# Reading a minibinder interface on a bacterial cupin

The starting design is a 76-residue minibinder with three helices, set against a bacterial mannose-6-phosphate isomerase of the cupin superfamily. Every structure and every effect on binding described here is computed, not measured.

Target sequence: MKTTKTLFLLFTVIAIGFSACAQEDKRPLMGNSYGIINIEEYVTLLPKSHNGIIKDIRLLDREHAGVRIFRLYDEVPMHYHAKSDAYLYILNGKAEFYVADKGPVVAGRGDLLFWGKGTAHGNGKILEGPLDVLVFDAIARDPSDVIWVDPATQKKFLGN

Starting design: SPIDQAKLRAGAKRVIASFKQAQKFYGTDESPDTLENIAMALKKEIDKVIAELAGNDPKEVFDALRNLIEELLDEQ

Predicted complex (target, then binder):
């Protein structure tokens, strides 16, 4: 019931937004080309519990780059992105990270991580929560651009 | 020419699967951030189905896809 209602809402949004987006291939900051953002104010909006693996909040989307924050709630299987490089600065917490053939590497507040498009990465255990991350994506992250390394991970996500 | 029903049904199943996958990754809350992430994933899969049926009017394919998905979910 909820699944059906949400899906039909999304079809409506896609139909309406598709027409509007066809004239503007960008997601500007409400007509502004500059700004000052307090990252910690947005971190307070990240929920303590969540039924997804990740909760992200887009702060800025530009033609060539995007900025978001996220909190992780679970381990992330190995995957990559076909279109975007990612630069991650850990705001809070400490966790195991896997990047390409390296891992687990423990990273925490103050660490910068980077992976280019096509580079497999994932997360192991959250050692000290909450794990909050500031991300710069180049280009801005397409949420559908998640390619799982292991086919069994795809099957798990479909709820087999 | 009529819409290829086998391709349409296969596409509908992929859109439903894409929706469920996106929900598992991004969550099931109806916050703007979550809905936007899921909508972008759905649009990508819907665009693929429309491309597979390029001999048909895209609006007709979109509407047929929406209707077929409704039928498939009502059968559950």
């Amino acid at each position: 019931m909820k699944t059906t209602k949400t899906l039909f809402l999304l079809f409506t949004v896609i139909a309406i937004g598709f027409s509007a987006c066809a004239q503007e291939d960008k997601r500007p900051l409400m007509g502004n080309s500059y700004g000052i953002i307090n990252i910690e104010e947005y971190v307070t909006l990240l929920p303590k519990s969540h039924n997804g693996i990740i909760k992200d909040i887009r702060l800025l989307d530009r033609e060539h780059a995007g900025v978001r924050i996220f909190r992780l709630y679970d381990e992330v299987p190995m995957h990559y992105h076909a279109k975007s490089d990612a630069y991650l600065y850990i705001l809070n917490g400490k966790a195991e990270f896997y990047v390409a053939d390296k891992g687990p590497v423990v990273a925490g507040r103050g660490d910068l991580l980077f992976w280019g498009k096509g580079t497999a990465h994932g997360n192991g255990k959250i050692l000290e929560g909450p794990l909050d991350v500031l991300v710069f994506d180049a280009i801005a992250r397409d949420p559908s651009d998640v390619i799982w390394v292991d086919p069994a991970t795809q099957k798990k996500f479909l709820g087999n | 020419s009529p819409i290829d029903q086998a391709k349409l049904r296969a596409g509908a199943k992929r859109v439903i699967a894409s929706f469920k996958q996106a929900q598992k990754f991004y969550g099931t809350d109806e916050s703007p951030d979550t809905l936007e992430n899921i909508a972008m994933a759905l649009k990508k899969e819907i665009d693929k189905v429309i491309a597979e049926l390029a001999g048909n009017d895209p609006k007709e394919v979109f509407d047929a896809l929406r209707n077929l998905i409704e039928e498939l979910l009502d059968e559950q």

All three binder helices gather around the target's greasy N-terminal helix, covering its L7, F8, L10, F11 and I14. Beside this patch lies a more polar one. The backbone of binder F25 pairs with that of target I53 and I54, while the following loop and the start of helix 2 make hydrogen bonds and salt bridges with target N51, K55, D56 and R27. Farther along, helix 2 rests on target P143 and S144.

## The turn after helix 1

With G27Y, predicted binding weakens sharply. Binder G27 sits in the loop after helix 1, just brushing target H50, N51 and G52. The tyrosine variant cannot be placed on the target with confidence, so its contacts are unknown. The turn may need glycine's unusual backbone freedom, or it may lack room for a ring. The starting design remains the running best.

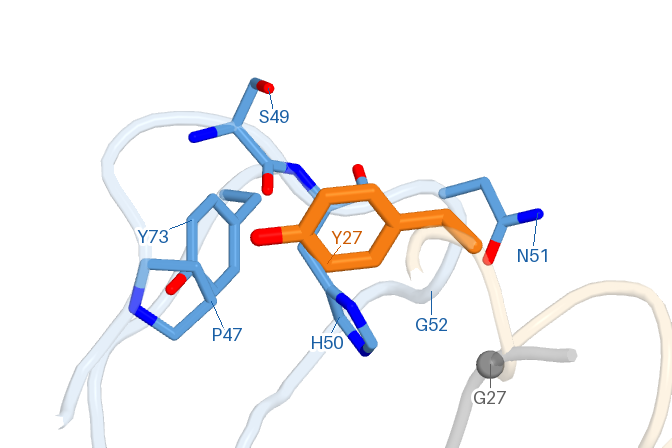
G27Y laid onto the earlier design's pose, with the old residue in gray, the new side chain in orange, and target residues including H50, N51 and G52 in blue. Throughout, dashed lines are the polar contacts of just the one model drawn; the discussion ignores those that don't recur across predictions.

## Helix 3 and the target's N-terminal helix

The next trial puts I69S on the binder, and predicted affinity rises relative to the running best. Both isoleucine and serine at this helix 3 position touch target F11, but binder L73 now also reaches target T3 and L7. The smaller side chain may let the two helices settle together more closely. I69S is carried forward.

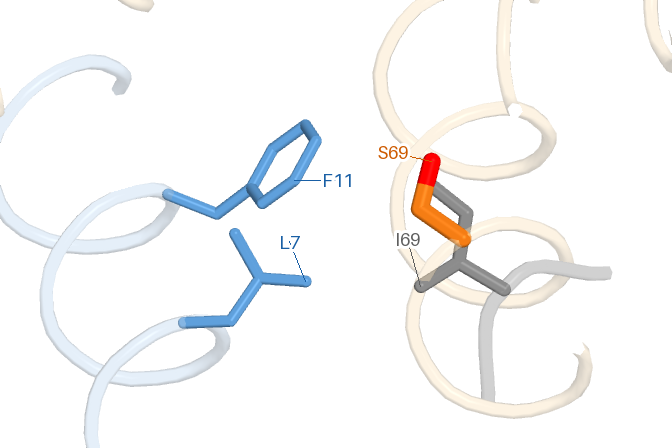
I69S on the binder, with target L7 and F11.

Here's the deal with E70V: it is predicted to bind the target better. One position along helix 3, glutamate lies against target T4 and F8, whereas valine lies against L7 and F8. A nonpolar side chain probably suits this oily surface better than a charge that prefers water. The running best is now I69S+E70V.

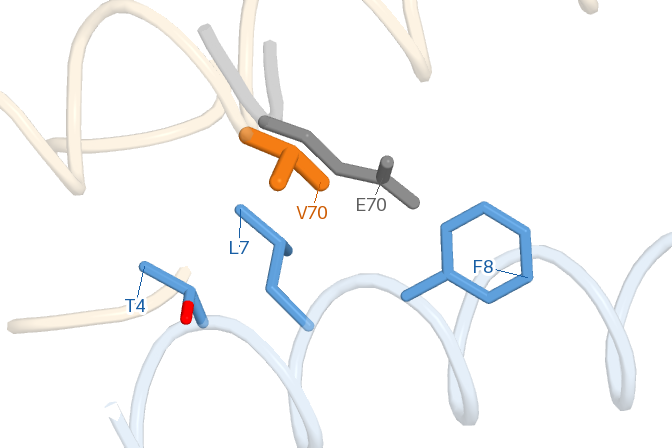
E70V on the binder, with target T4, L7 and F8.

## The polar patch and the face of helix 1

D33M renders the binder less sticky toward the target in the prediction. Both side chains, near the start of helix 2, touch target I57. With methionine, however, binder Y26 loses its contact with target D56, and binder N37 loses its hydrogen bond to the D56 backbone. A short acid may fit better here, with target K26 and K55 nearby. D33 stays.

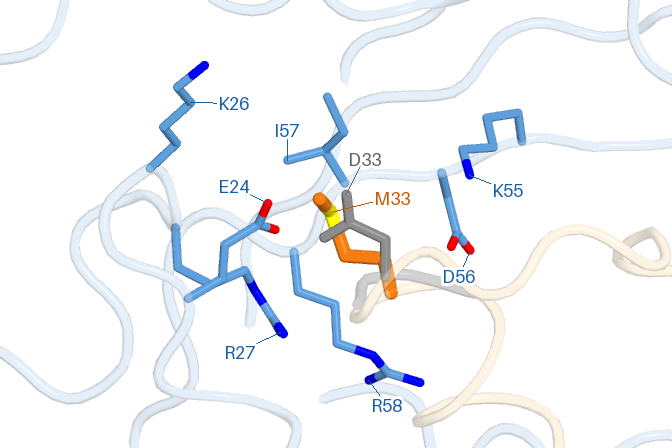
D33M among target residues including K26, K55, D56 and I57.

With V15Y, modelled binding falls steeply. Valine on helix 1 touches target F11, and tyrosine reaches target L7 as well. Helix 2 gains some contacts, but binder A17 and K24 lose theirs with target K156, F157 and L158. The bulky ring may shift how helix 1 sits, at a cost the added packing cannot repay. The mutation is dropped.

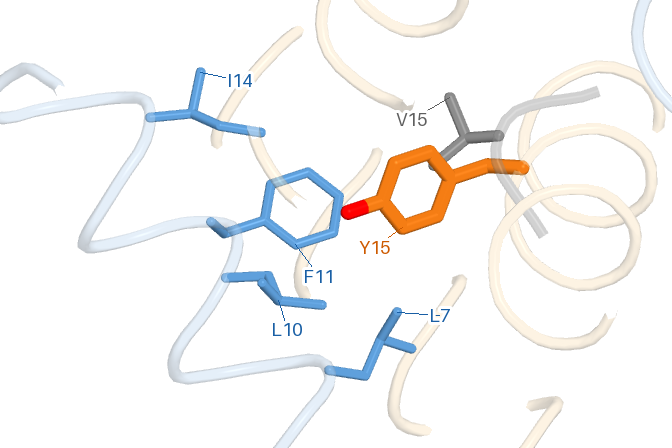
V15Y beside target L7, L10, F11 and I14.

E36D goes onto the binder, and computed affinity roughly matches the running best. Glutamate on helix 2 forms a salt bridge with target R27, while aspartate pairs with both R27 and R58. Either acid seems to satisfy this basic patch, and the extra pairing brings no clear benefit. E36 is retained.

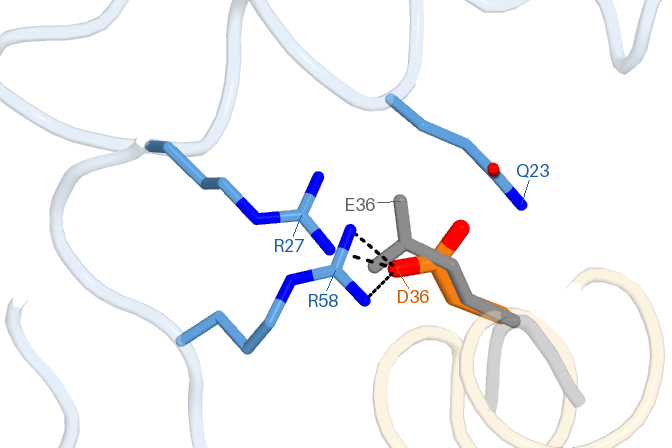
E36D with target Q23, R27 and R58.

As for T28K, it is expected to bind about the same. This loop threonine hydrogen-bonds to target N51 through both backbone and side chain. Lysine keeps a backbone hydrogen bond and lays its side chain against N51, suggesting that the threonine hydroxyl is dispensable. The running best is unchanged.

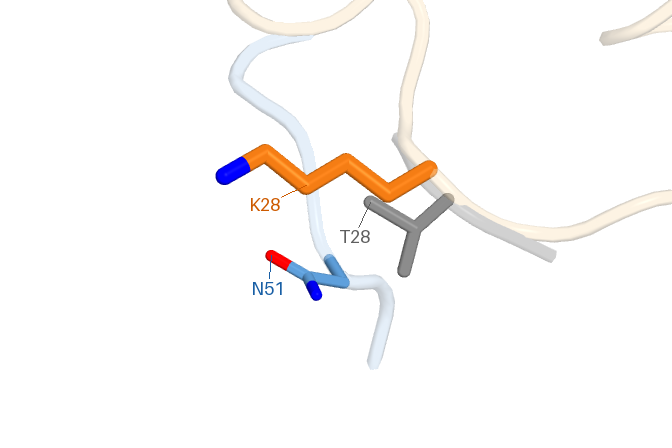
T28K next to target N51.

F19I makes the binder far less sticky in the prediction. Isoleucine on helix 1 touches the same target residues as phenylalanine: T3, T6, L7 and L10. Elsewhere, binder L42 and D74 gain contacts, but binder S69 and V70 come away from target F11, L7 and F8. The broad ring may hold the target helix in a position that a shorter, branched side chain cannot support. F19 stays.

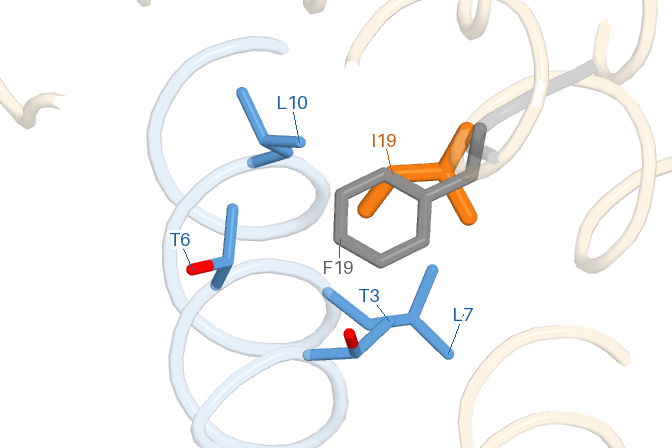
F19I with target T3, T6, L7 and L10.

With T28N, predicted binding holds steady. Asparagine preserves the loop's backbone and side-chain hydrogen bonds to target N51 and also rests against it, while a few contacts around target D56 and R58 shift or disappear. Together with the lysine result, this suggests that the backbone matters more here than the side chain. T28 is kept.

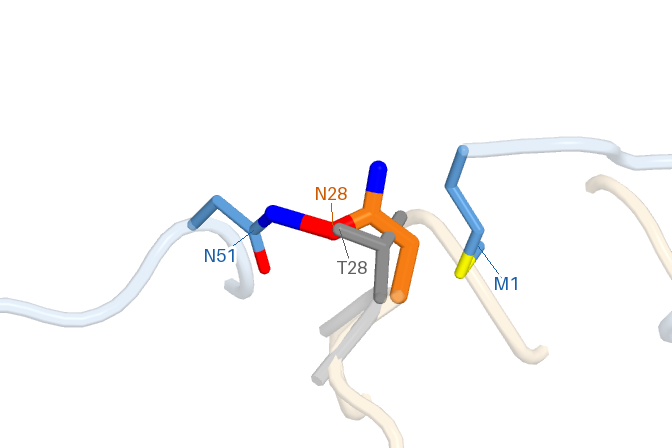
T28N with target M1 and N51.

## Packing along helices 1 and 2

Place A41I on the binder, and modelled affinity increases over the running best. Alanine on helix 2 touches only target S144, while isoleucine also covers P143. Binder N37 gains a hydrogen bond to target D56, although binder Y26 gives up its contact with D56 and its hydrogen bonds to target R141 and the P143 backbone. Nonpolar packing against the proline ring plausibly outweighs those losses. The running best becomes I69S+E70V+A41I.

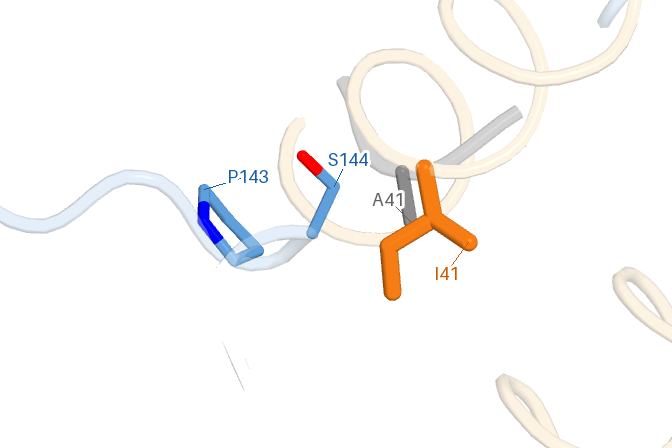
A41I beside target P143 and S144.

The story with F19Y is that it is predicted to bind about as well. Tyrosine keeps the ring against target T6, L7 and L10, and trades packing on T3 for a hydrogen bond to its backbone. Set beside the isoleucine result, this points to the aromatic ring as the important feature. The running best keeps F19.

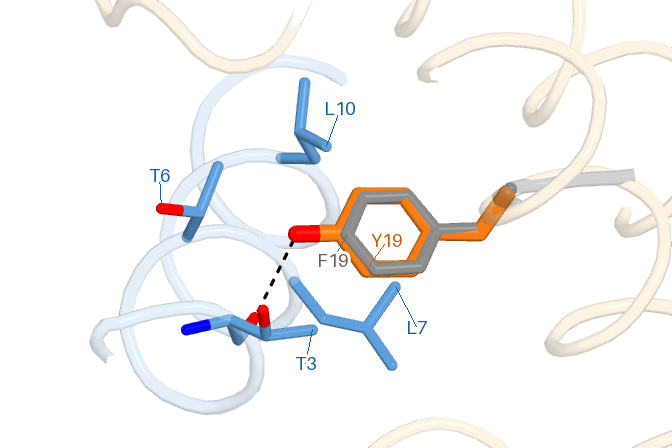
F19Y with target T3, T6, L7 and L10.

L42V leaves the binder's predicted stickiness much as it was. Leucine on helix 2 rests on target L10, whereas the shorter valine only grazes target I14. The loss may be tolerable because binder F19, L35 and I38 also cover L10. The mutation is not carried forward.

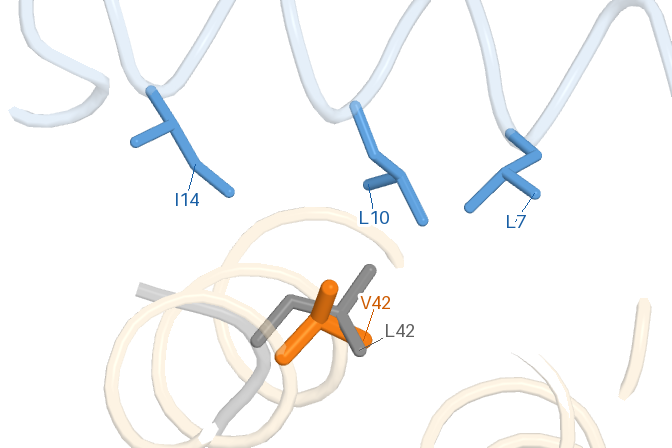
L42V near target L7, L10 and I14.

With K43G, computed binding stays about level. Lysine on helix 2 leans on target I14, which glycine hardly reaches, and elsewhere binder F25 picks up target V76. Removing the whole side chain has little effect, so its contact seems to contribute little. K43 remains.

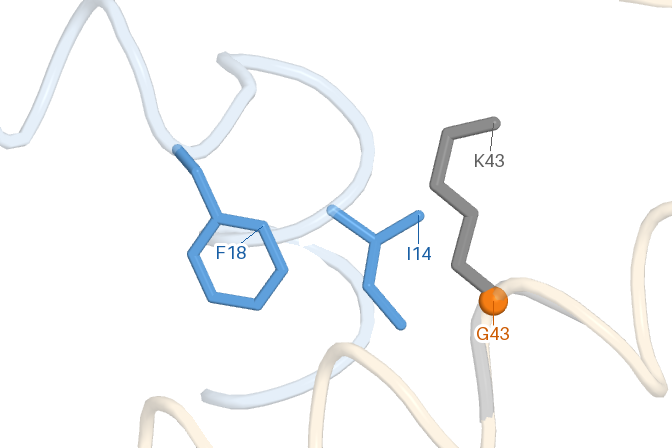
K43G near target I14 and F18.

## The binder's loop and helix 2

D29K goes onto the binder, and predicted affinity drops far below the running best. The loop aspartate forms a salt bridge with target K55, while lysine loses it and only skims target N51. Binder D33 pairs with K55 instead and leaves target I57, and binder Y26 and T28 lose packing on target P143 and N51, respectively. Putting a positive charge near K55 probably unsettles the whole loop. D29 stays.

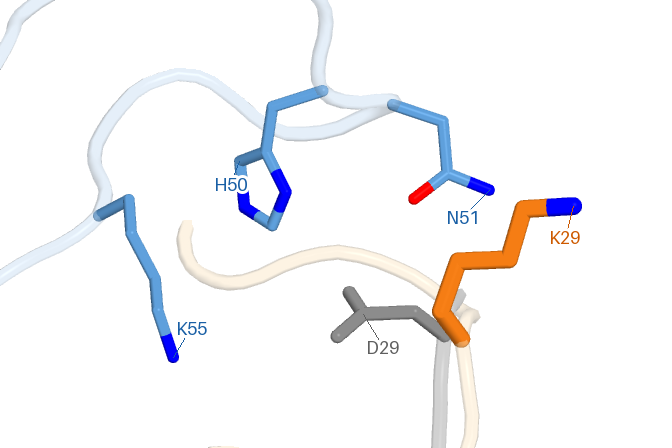
D29K with target H50, N51 and K55.

Here's how M40I fares: it is expected to bind about the same. Methionine on helix 2 spans target F18 and P143. Isoleucine keeps only P143, while binder N37 gains a hydrogen bond to target R58. These changes may offset each other, or both may be minor. M40 is retained.

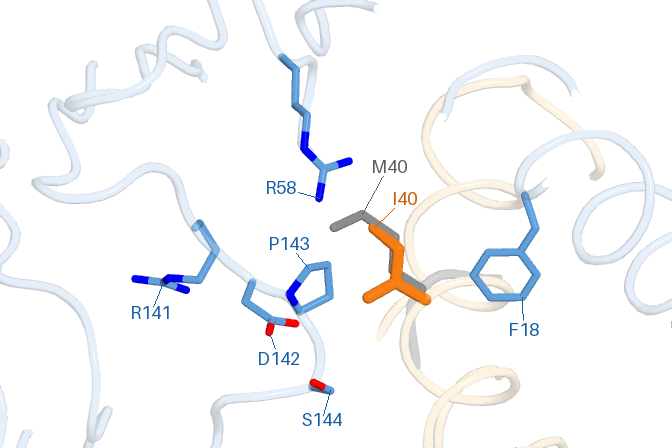
M40I among target residues including F18, R58 and P143.

K43M renders the binder no more or less sticky in the prediction. Methionine keeps lysine's contact with target I14 and extends to target F18. Since lysine, glycine and methionine all perform alike, this helix 2 position appears permissive. The running best is unchanged.

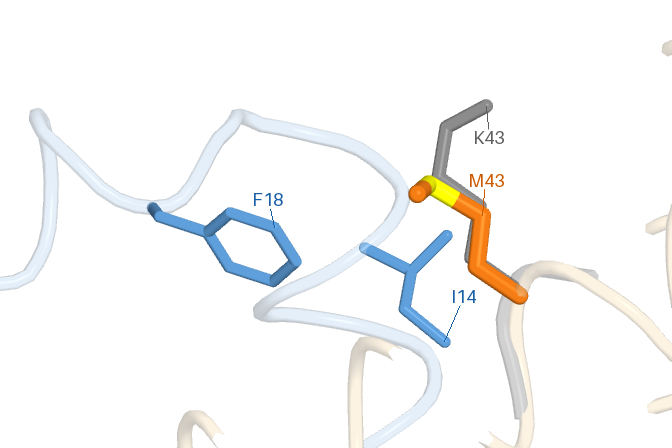
K43M beside target I14 and F18.

With E30I, modelled binding holds steady. The loop glutamate hydrogen-bonds to target T6, whereas isoleucine rests against target M1, and binder N37 again gains a hydrogen bond to target R58. The bond to T6 appears replaceable, but the exchange offers no clear advantage, so E30 stays.

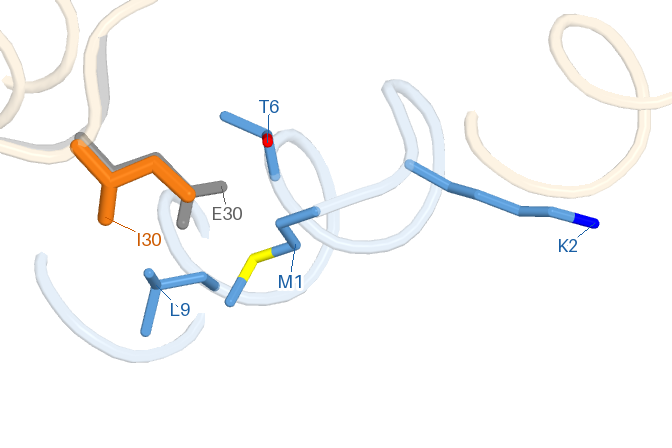
E30I with target M1, K2, T6 and L9.

## The whole interface

The best design overall is A41I+I69S+E70V. It is predicted to bind far better than the start, and its interface is modelled with confidence.

Final design: SPIDQAKLRAGAKRVIASFKQAQKFYGTDESPDTLENIAMILKKEIDKVIAELAGNDPKEVFDALRNLSVELLDEQ

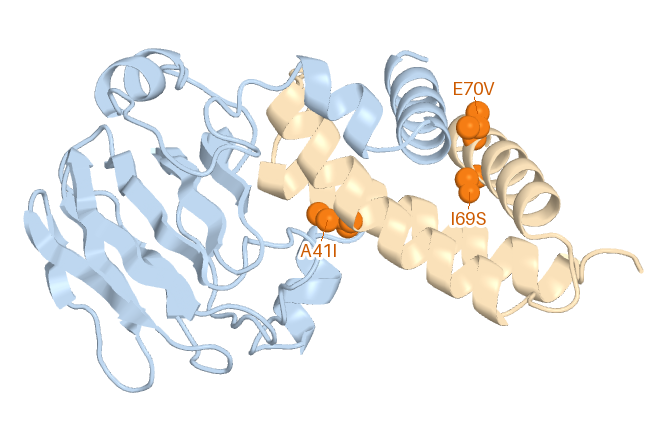
The whole final complex, with the target in pale blue, the binder in pale orange, and the side chains of A41I, I69S and E70V as orange spheres.

The predictions favor a binder that fits closely around the target's N-terminal helix. That means an aromatic ring at binder position 19 against target L7 and L10, compact residues such as valine at 15 and serine at 69 beside target F11, and a nonpolar valine at 70 against target L7 and F8. Over target P143, they favor isoleucine rather than alanine at binder position 41.

On the polar side, they favor glycine at binder position 27, aspartate at 29 to pair with target K55, and aspartate at 33, while either acid serves at 36. Binder positions 28, 30, 40, 42 and 43 tolerate the substitutions tried. The changes to avoid are a bulky ring at 15 or 27, loss of the ring at 19, a positive charge at 29, and a long nonpolar side chain at 33.